The starting design was an antibody Fv modelled against muconolactone Delta-isomerase from Actinomycetes, sitting on a largely helical, highly charged patch of the enzyme.

Target sequence: MEFLVRTENRLPADTPGQTRDQLRKAERERAMELRADGVLKRLWRVPGRNATIGLYEAEDPAALHDALTSLPMWPWMDVTVEPLATHPQER

Starting design: VH: QVQLVQSGAEVKKPGSSVKVSCKASGYTFTDDYIHWVRQAPGQGLEWMGEIDPSDGYADYNQRFKGRVTITADESTSTAYMELSSLRSEDTAVYYCARLYYRGPPRIDIWGQGTLVTVSS VL: DIVMTQTPLSLSVTPGQPASISCRSSQSLATEDGKNFFHWYLQKPGQSPQLLIYEASKRASGVPDRFSGSGSGTDFTLKISRVEAEDVGVYYCMQIKFLPNTFGQGTKLEIK

Modelled complex:
């Protein structure tokens, strides 16, 4: 199944720079694994917001949840999920 | 055609700095990471650091602590690597390379290399 | 830092004969799904490195099918089924799972 996932980052602005850099590095490492496994397919930045849109592929909503919660930034992510189905015109 | 084209060879004195450019073409510059790798004469490859051009965030090999700065200019599709406090052991060919990030991650395209010679 | 150990460091091969290069990492390079953050590169004399194999076993575009990669986790092998004169150069393994990314020492391939 494919999912369109909007993520807004709520990491506090006063987070120490060293802590923010460590989290960003860990996030990059985990995101690379998700891309290699075909779970994370594309990412877009949302102009004017601290937000991303991601195209994910997972077996079911529980598998998607496991992928999202495995991201180091998860505690500070506001997430909206839209499940997608194949449109007949794409067949 | 995807290309990374680097600036020309440089000769530097110890204690000075060098800034190597890497101009990307043939793809959307902000979609993929740029890595920097060096190779001393007759030696192997050494990873120096990387940058995500979409947000300008860079990660460095700790062995260069404080001496390397990697930047990117989205408007010119160009990445830069600056190495300061040069020493003779910094004599090497410096490469930029693309980490393809729109599928299985891999470093697939390399620049032609920039020889930096540090001599007194 | 992840140590990548190549063997042999030098290899002299008669044209048309097979060649094999091994690389071992100090930690596993695999994902949960068994994908490996491990690549092979060839640096021909006077040239930049070029990608041969990614994810341990997948050939990059334009790489002849006489090159094959295998292995998983910590132990990886590059094979050339029939060495040709154009295969001369230094072969490097690389891991990209951990920062800093690291390379093996290189294996110089020569023709007898």
């Amino acid at each position: 199944m494919e999912f369109l996932v909007r993520t807004e980052n709520r990491l506090p602005a006063d987070t120490p720079g060293q802590t923010r850099d460590q989290l960003r590095k860990a996030e990059r490492e985990r995101a690379m694994e998700l891309r290699a496994d075909g779970v994370l397919k594309r990412l877009w930045r949302v102009p004017g917001r601290n937000a991303t849109i991601g195209l994910y592929e997972a077996e079911d909503p529980a598998a998607l949840h496991d992928a999202l919660t495995s991201l180091p930034m998860w505690p500070w992510m506001d997430v909206t999920v839209e499940p997608l189905a194949t449109h007949p015109q794409e067949r | 055609q995807v290309q990374l084209v680097q600036s020309g060879a440089e000769v530097k004195k110890p204690g000075s700095s060098v800034k190597v450019s890497c101009k990307a073409s043939g793809y959307t510059f902000t979609d993929d990471y740029i890595h920097w790798v060096r190779q001393a004469p007759g030696q192997g490859l050494e990873w120096m650091g990387e940058i995500d051009p979409s947000d300008g965030y860079a990660d460095y090999n700790q062995r260069f602590k404080g001496r390397v700065t990697i930047t990117a200019d989205e408007s010119t599709s160009t990445a830069y690597m600056e190495l300061s406090s040069l020493r003779s052991e910094d004599t090497a060919v410096y490469y930029c390379a693309r980490l393809y990030y729109r599928g299985p991650p891999r470093i697939d395209i390399w620049g032609q290399g920039t020889l930096v010679t540090v001599s007194s | 830092d992840i140590v990548m150990t190549q063997t042999p460091l030098s290899l002299s091969v008669t044209p048309g004969q097979p060649a094999s290069i091994s690389c071992r990492s100090s930690q596993s390079l695999a994902t949960e799904d068994g994908k490996n953050f491990f690549h092979w590169y060839l640096q021909k004399p006077g040239q930049s490195p070029q990608l041969l194999i990614y994810e341990a076993s997948k050939r990059a575009s334009g790489v002849p099918d006489r090159f094959s990669g295998s292995g998983s986790g910590t132990d990886f092998t590059l094979k050339i089924s029939r060495v040709e004169a154009e295969d001369v150069g230094v072969y490097y393994c690389m891991q990209i799972k951990f920062l800093p990314n690291t390379f093996g020492q290189g294996t110089k391939l020569e023709i007898k």

Residues are numbered sequentially along each chain, with no antibody scheme; those marked VH or VL are the binder's, and the rest are the target's. Every structure here was computed, and every verdict on binding is a prediction drawn from the modelled interface rather than a measurement.

The basic side of the patch faced VH. There, VH Y33 and VH E50 met R28, VH Y57 lay against R24, and VH S54 reached R45 on a nearby strand. In the middle, M32 was surrounded by VH L99, VH Y101, VH P105, VL F37 and VL I96. CDR-L1 covered E33, A36 and D37 further along the helix, while VL L99 rested against K25 and R28.

The first design carried VH E50R, replacing a CDR-H2 glutamate that lay against R28 and formed a salt bridge with it. Benchmarked against the starting design, the variant ranked far lower for predicted binding. It could not be placed reliably on the target, so its contacts were unknown. Reversing the charge probably turned an attraction to R28 into a repulsion.

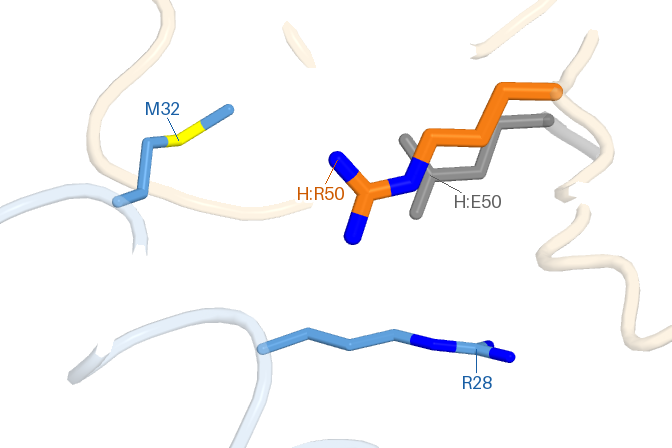
VH E50R beside target R28 and M32, with the old side chain in gray, the new one in orange and target residues in blue. These views use one predicted model apiece and draw its polar contacts as dashes; some don't hold up in repeat predictions, and the text doesn't count them.

VL F37Y added a hydroxyl to the CDR-L1 ring that touched M32, E33 and A36. The modelling suggested that this variant bound less strongly than the running best, still the starting design. Its position on the target was uncertain, but a plausible reading is that a site so close against the helix did not accommodate a longer, more polar side chain.

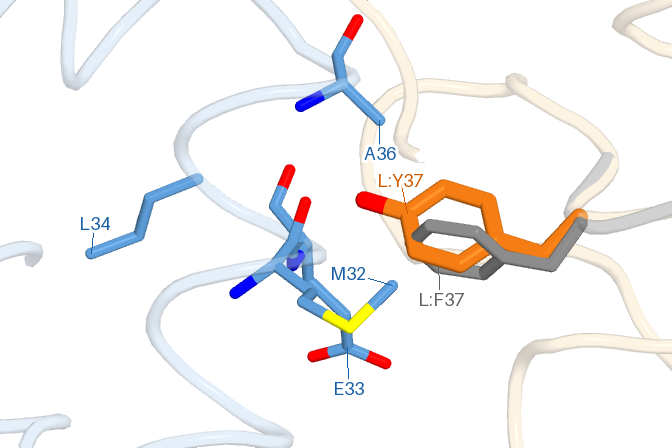
VL F37Y, overlaid on the earlier design's pose, with target M32, E33, L34 and A36.

In CDR-L3, VL L99E put an acid in place of the leucine resting on K25 and R28. Predicted affinity declined from the running best, and no dependable binding geometry emerged. Glutamate might look well matched to two basic neighbours, but lysine and arginine also have long hydrocarbon stems, and covering these may have been the leucine's contribution.

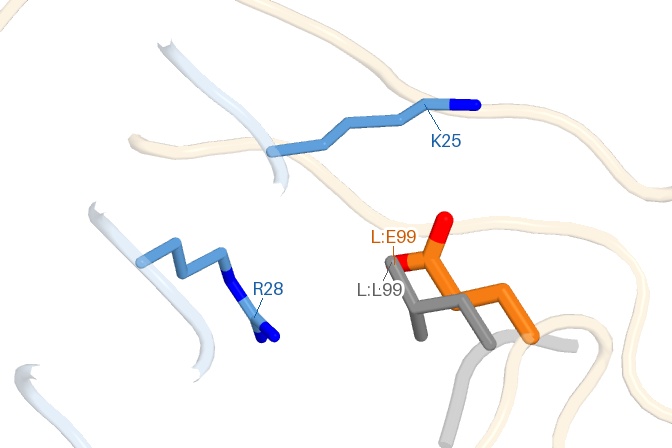
VL L99E with target K25 and R28.

VH S54N lengthened a CDR-H2 serine that touched R45 and shared a backbone hydrogen bond with it. For predicted binding, this was probably a neutral change. The asparagine stayed against R45 without the hydrogen bond, suggesting that this particular bond mattered little. The starting design remained the running best.

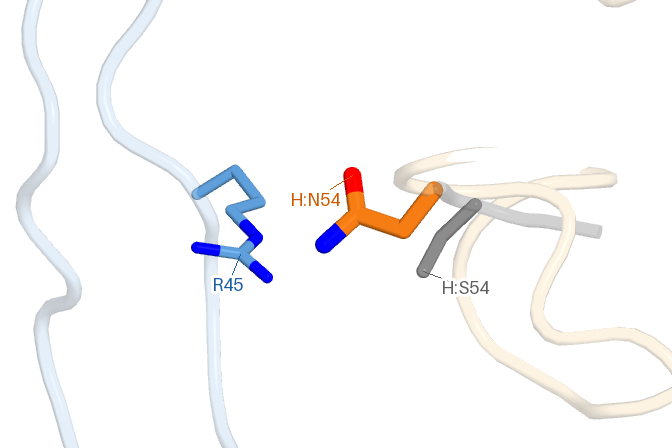
VH S54N with target R45.

VH Y101L changed a CDR-H3 tyrosine that lay against M32 and R35 and made a backbone hydrogen bond to R35. Set against the running best, the variant ranked far higher for predicted binding. The leucine kept both interactions with R35 but no longer touched M32. Elsewhere, VH D59 gained a salt bridge to K25, and VH R102 came against R42. The smaller side chain may have let the loop and its neighbours settle more comfortably onto the target. VH Y101L was carried forward as the new running best.

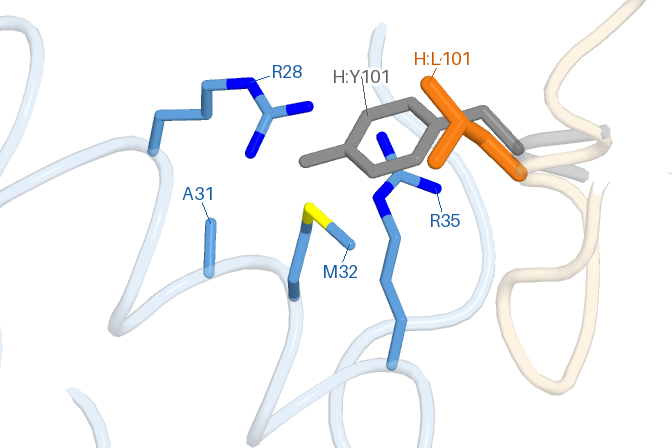
VH Y101L with target R28, A31, M32 and R35.

On that background, VL L99P replaced the CDR-L3 leucine, which now leaned only on R28. The variant appeared in the model to bind less strongly than the running best. The proline touched E29 instead of R28. Its short ring has less reach than leucine and also constrains the backbone, and either property could have accounted for the loss.

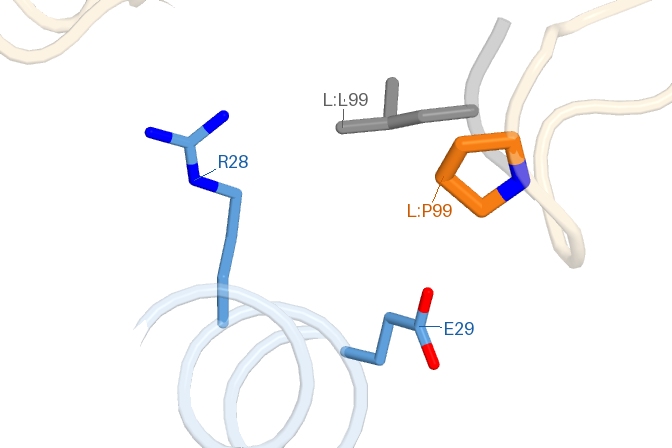
VL L99P with target R28 and E29.

VH P105V altered the CDR-H3 proline nestled against M32, R35 and A36. Computed affinity fell steeply from the running best. The valine retained M32 and R35 but lost A36; at K25, the salt bridge from VH D59 disappeared and a contact from VL L99 appeared. Since valine and proline are both small and nonpolar, the size of the drop pointed to proline's particular shape, or to its hold on the loop conformation.

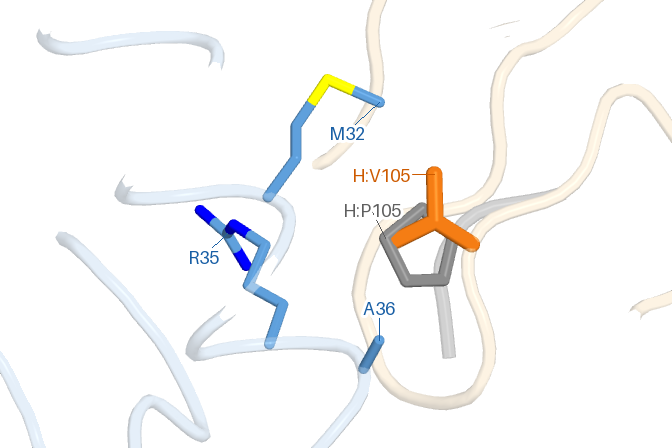
VH P105V with target M32, R35 and A36.

VH Y57E exchanged a CDR-H2 tyrosine that, in the running best, touched D21 and R24 and hydrogen-bonded to D21. The prediction was that binding probably stayed about the same. The glutamate still lay against R24 and formed salt bridges with R20 and R24, but it also brought its negative charge close to D21. Meanwhile VH D59 gained a bridge to R24 and VH D55 lost one. Gains and costs seem to have cancelled, and the tyrosine was retained.

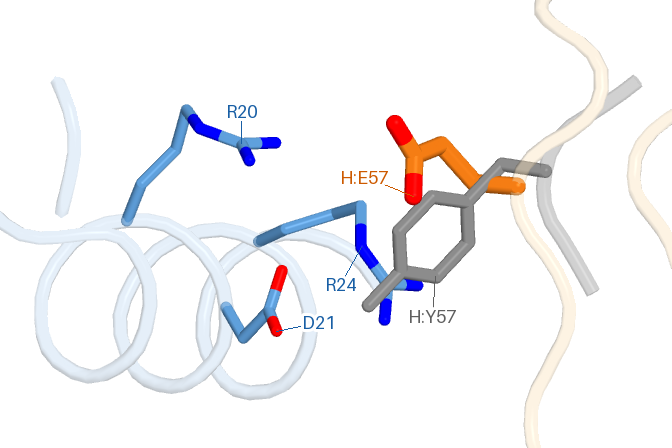
VH Y57E with target R20, D21 and R24.

VL L99D placed a short acid where the leucine lay against R28. Compared with the running best, this design ranked lower for predicted binding. The aspartate formed a salt bridge with K25 but gave up the contact with R28. As with glutamate, a complementary charge was apparently a poor substitute for a sizeable nonpolar side chain, perhaps because an exposed salt bridge must compete with water.

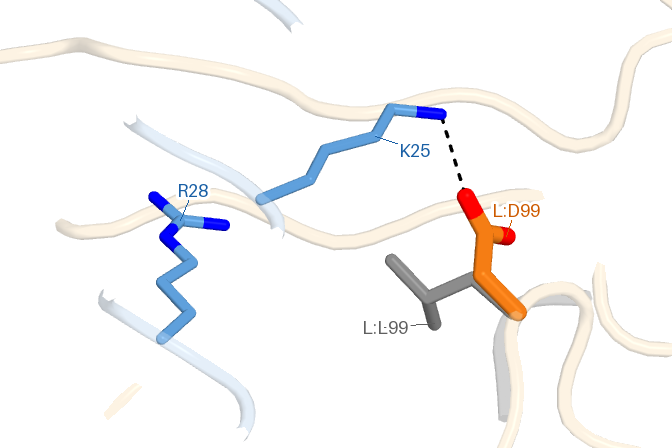
VL L99D with target K25 and R28.

VL T31R replaced a CDR-L1 threonine that touched E33 and hydrogen-bonded to D37. By prediction, the variant seemed to bind more weakly than the running best. The arginine formed a salt bridge with D37 and lay against A36. However, VL D33 came away from D37, VH R102 left R42, and VH D59 lost its bridge to K25. Fitting in the long side chain may have shifted the Fv enough to outweigh the new charge pair.

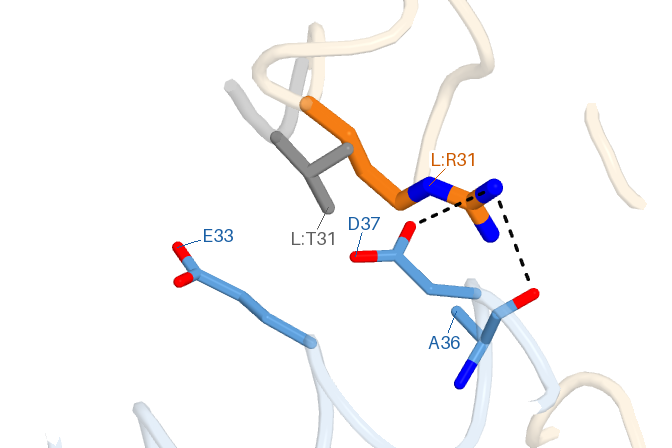
VL T31R with target E33, A36 and D37.

VH P105Q put a flexible, polar residue in place of the proline that contacted M32, R35 and A36. Expected affinity showed a large decline from the running best, and the modelling did not settle on a trustworthy complex. Taken with the valine result, this suggested that CDR-H3 depended on a compact, rigid residue where it met the helix.

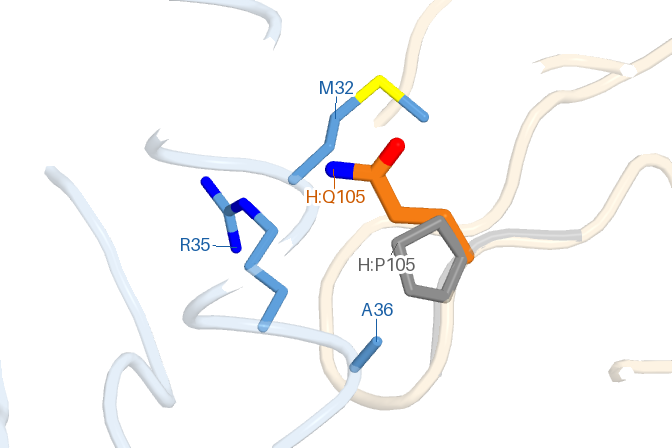
VH P105Q, overlaid on the earlier design's pose, with target M32, R35 and A36.

VH D31E added a methylene to a CDR-H1 aspartate that was salt-bridged to R42 in the running best. The substitution was predicted to be roughly neutral for binding. The glutamate preserved the bridge, while K25 lost its pairing with VH D59 and gained contact with VL L99. The flexible R42 side chain could apparently meet an acid of either length. The substitution was not carried forward.

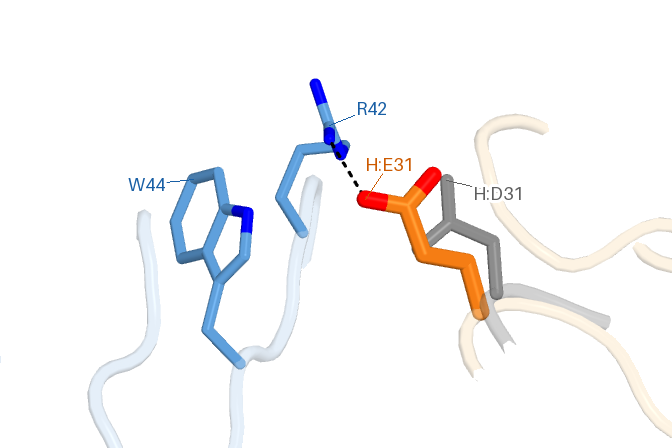
VH D31E with target R42 and W44.

Also in CDR-H1, VH H35R replaced a histidine that only grazed R28. Benchmarked against the running best, the variant ranked far lower for computed binding. There was no reliable structure from which to read new contacts. Arginine may have repelled R28, or crowded a position that usually lies near the junction of VH and VL. Slight contact with the target did not mean there was room for a large, charged replacement.

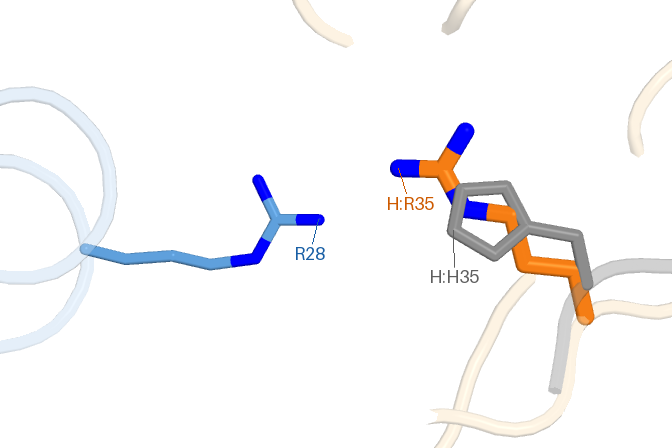
VH H35R with target R28.

VL F98R changed a CDR-L3 phenylalanine that made only glancing contact with E29. The model indicated that this variant bound more strongly than the running best. The arginine formed a salt bridge with E29, and its neighbour VL L99 gained a backbone hydrogen bond to K25, although the bridge from VH D59 to K25 was lost. The likely advantage was that a complementary charge was added with little existing packing to sacrifice. VL F98R joined VH Y101L in the running best.

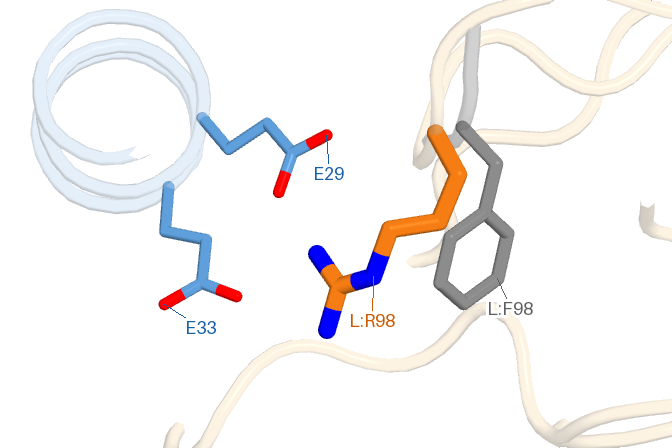
VL F98R with target E29 and E33.

VL F37L substituted leucine for the CDR-L1 phenylalanine lying across M32, E33 and A36. Predicted affinity improved over the running best. The leucine kept E33 and A36 and let go of M32, which VH L101 now touched. VL E32 gained a salt bridge to R30 and VL L99 a backbone hydrogen bond to E29, while VH E50 lost its close packing with R28 but kept the salt bridge. Given the earlier decline with tyrosine, less bulk here probably allowed VL to seat better along the helix. VL F37L was carried forward with the other two substitutions.

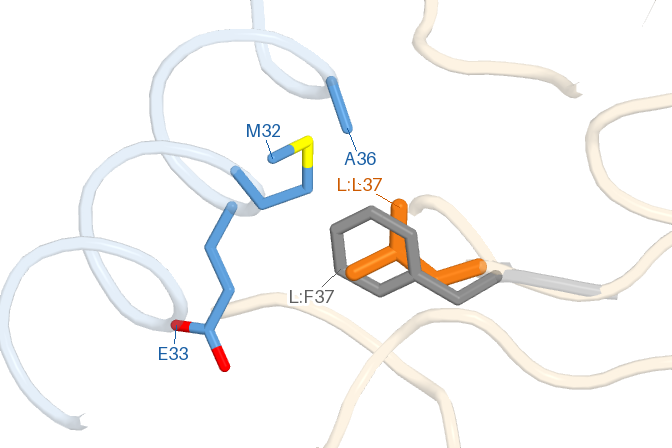
VL F37L with target M32, E33 and A36.

VL L99M replaced the leucine that by now touched K25 and R28 and made backbone hydrogen bonds to K25 and E29. In terms of modelled binding, the change was probably neutral. Methionine preserved those hydrogen bonds and lay against K25 and E29. R28 gained a backbone hydrogen bond with VH Y57 and a salt bridge with VH D59, while VH D52 lost its bridge to R24. Unlike the acids and proline, another long nonpolar side chain seemed able to stand in for leucine, even with different contacts. The running best was unchanged.

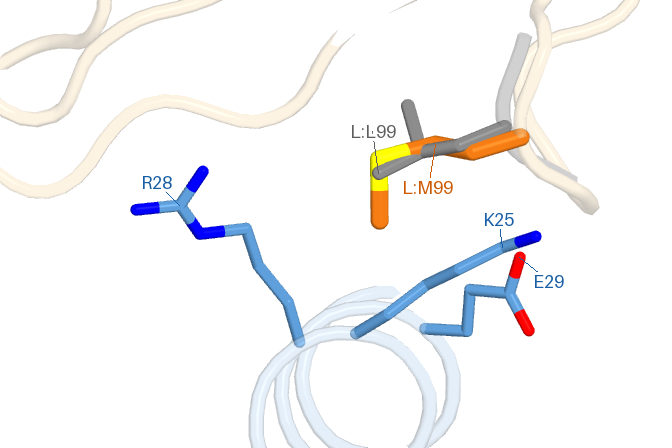
VL L99M with target K25, R28 and E29.

The best design overall combined VH Y101L, VL F98R and VL F37L. It ranked far above the starting design for predicted binding, and its interface was modelled with confidence.

Final design: VH: QVQLVQSGAEVKKPGSSVKVSCKASGYTFTDDYIHWVRQAPGQGLEWMGEIDPSDGYADYNQRFKGRVTITADESTSTAYMELSSLRSEDTAVYYCARLYLRGPPRIDIWGQGTLVTVSS VL: DIVMTQTPLSLSVTPGQPASISCRSSQSLATEDGKNLFHWYLQKPGQSPQLLIYEASKRASGVPDRFSGSGSGTDFTLKISRVEAEDVGVYYCMQIKRLPNTFGQGTKLEIK

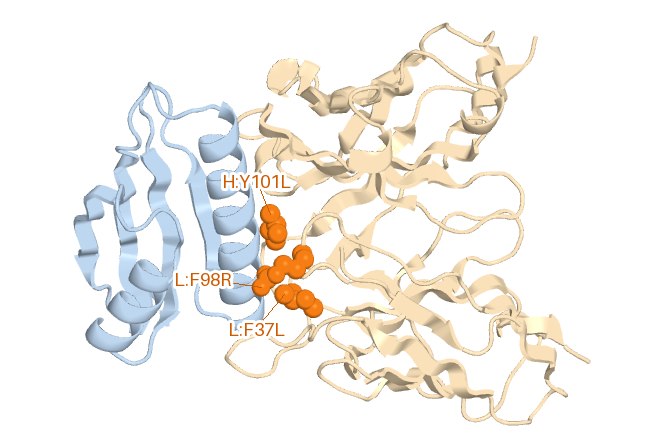
The whole final complex, with the target in pale blue, the binder in pale orange, and the side chains changed by VH Y101L, VL F98R and VL F37L as orange spheres.

At the centre of this site, the predictions favored a compact nonpolar surface over M32, R35 and A36, supplied by VH L99, VH L101, VH P105 and VL L37. Leucine was preferred to the aromatic residues compared with it at VH 101 and VL 37, and proline was strongly preferred to valine or glutamine at VH 105. Beside K25 and R28, VL 99 was best served by leucine or methionine.

Around that centre, the favored design met each charged flank mainly with the opposite charge. On the basic side, VH E50 paired with R28, VH D52 and VH D55 with R24 and R45, and VH D31 with R42. In VL, arginine at position 98 paired with E29 and E33, VL T31 hydrogen-bonded to D37, and VL E32 reached R30. Of these, VH D52, VH D55 and VL E32 were never varied, so their importance was inferred from contacts alone. There was some latitude at VH 31, VH 54 and VH 57, where the substitutions tried made little predicted difference.

The predictions argued against arginine near R28 at VH 35 or VH 50, added bulk at VL 31 or VL 37, and an acid or proline at VL 99. A new salt bridge was favored where the old side chain had hardly engaged the target, but brought no predicted gain where it replaced a residue that was already well seated.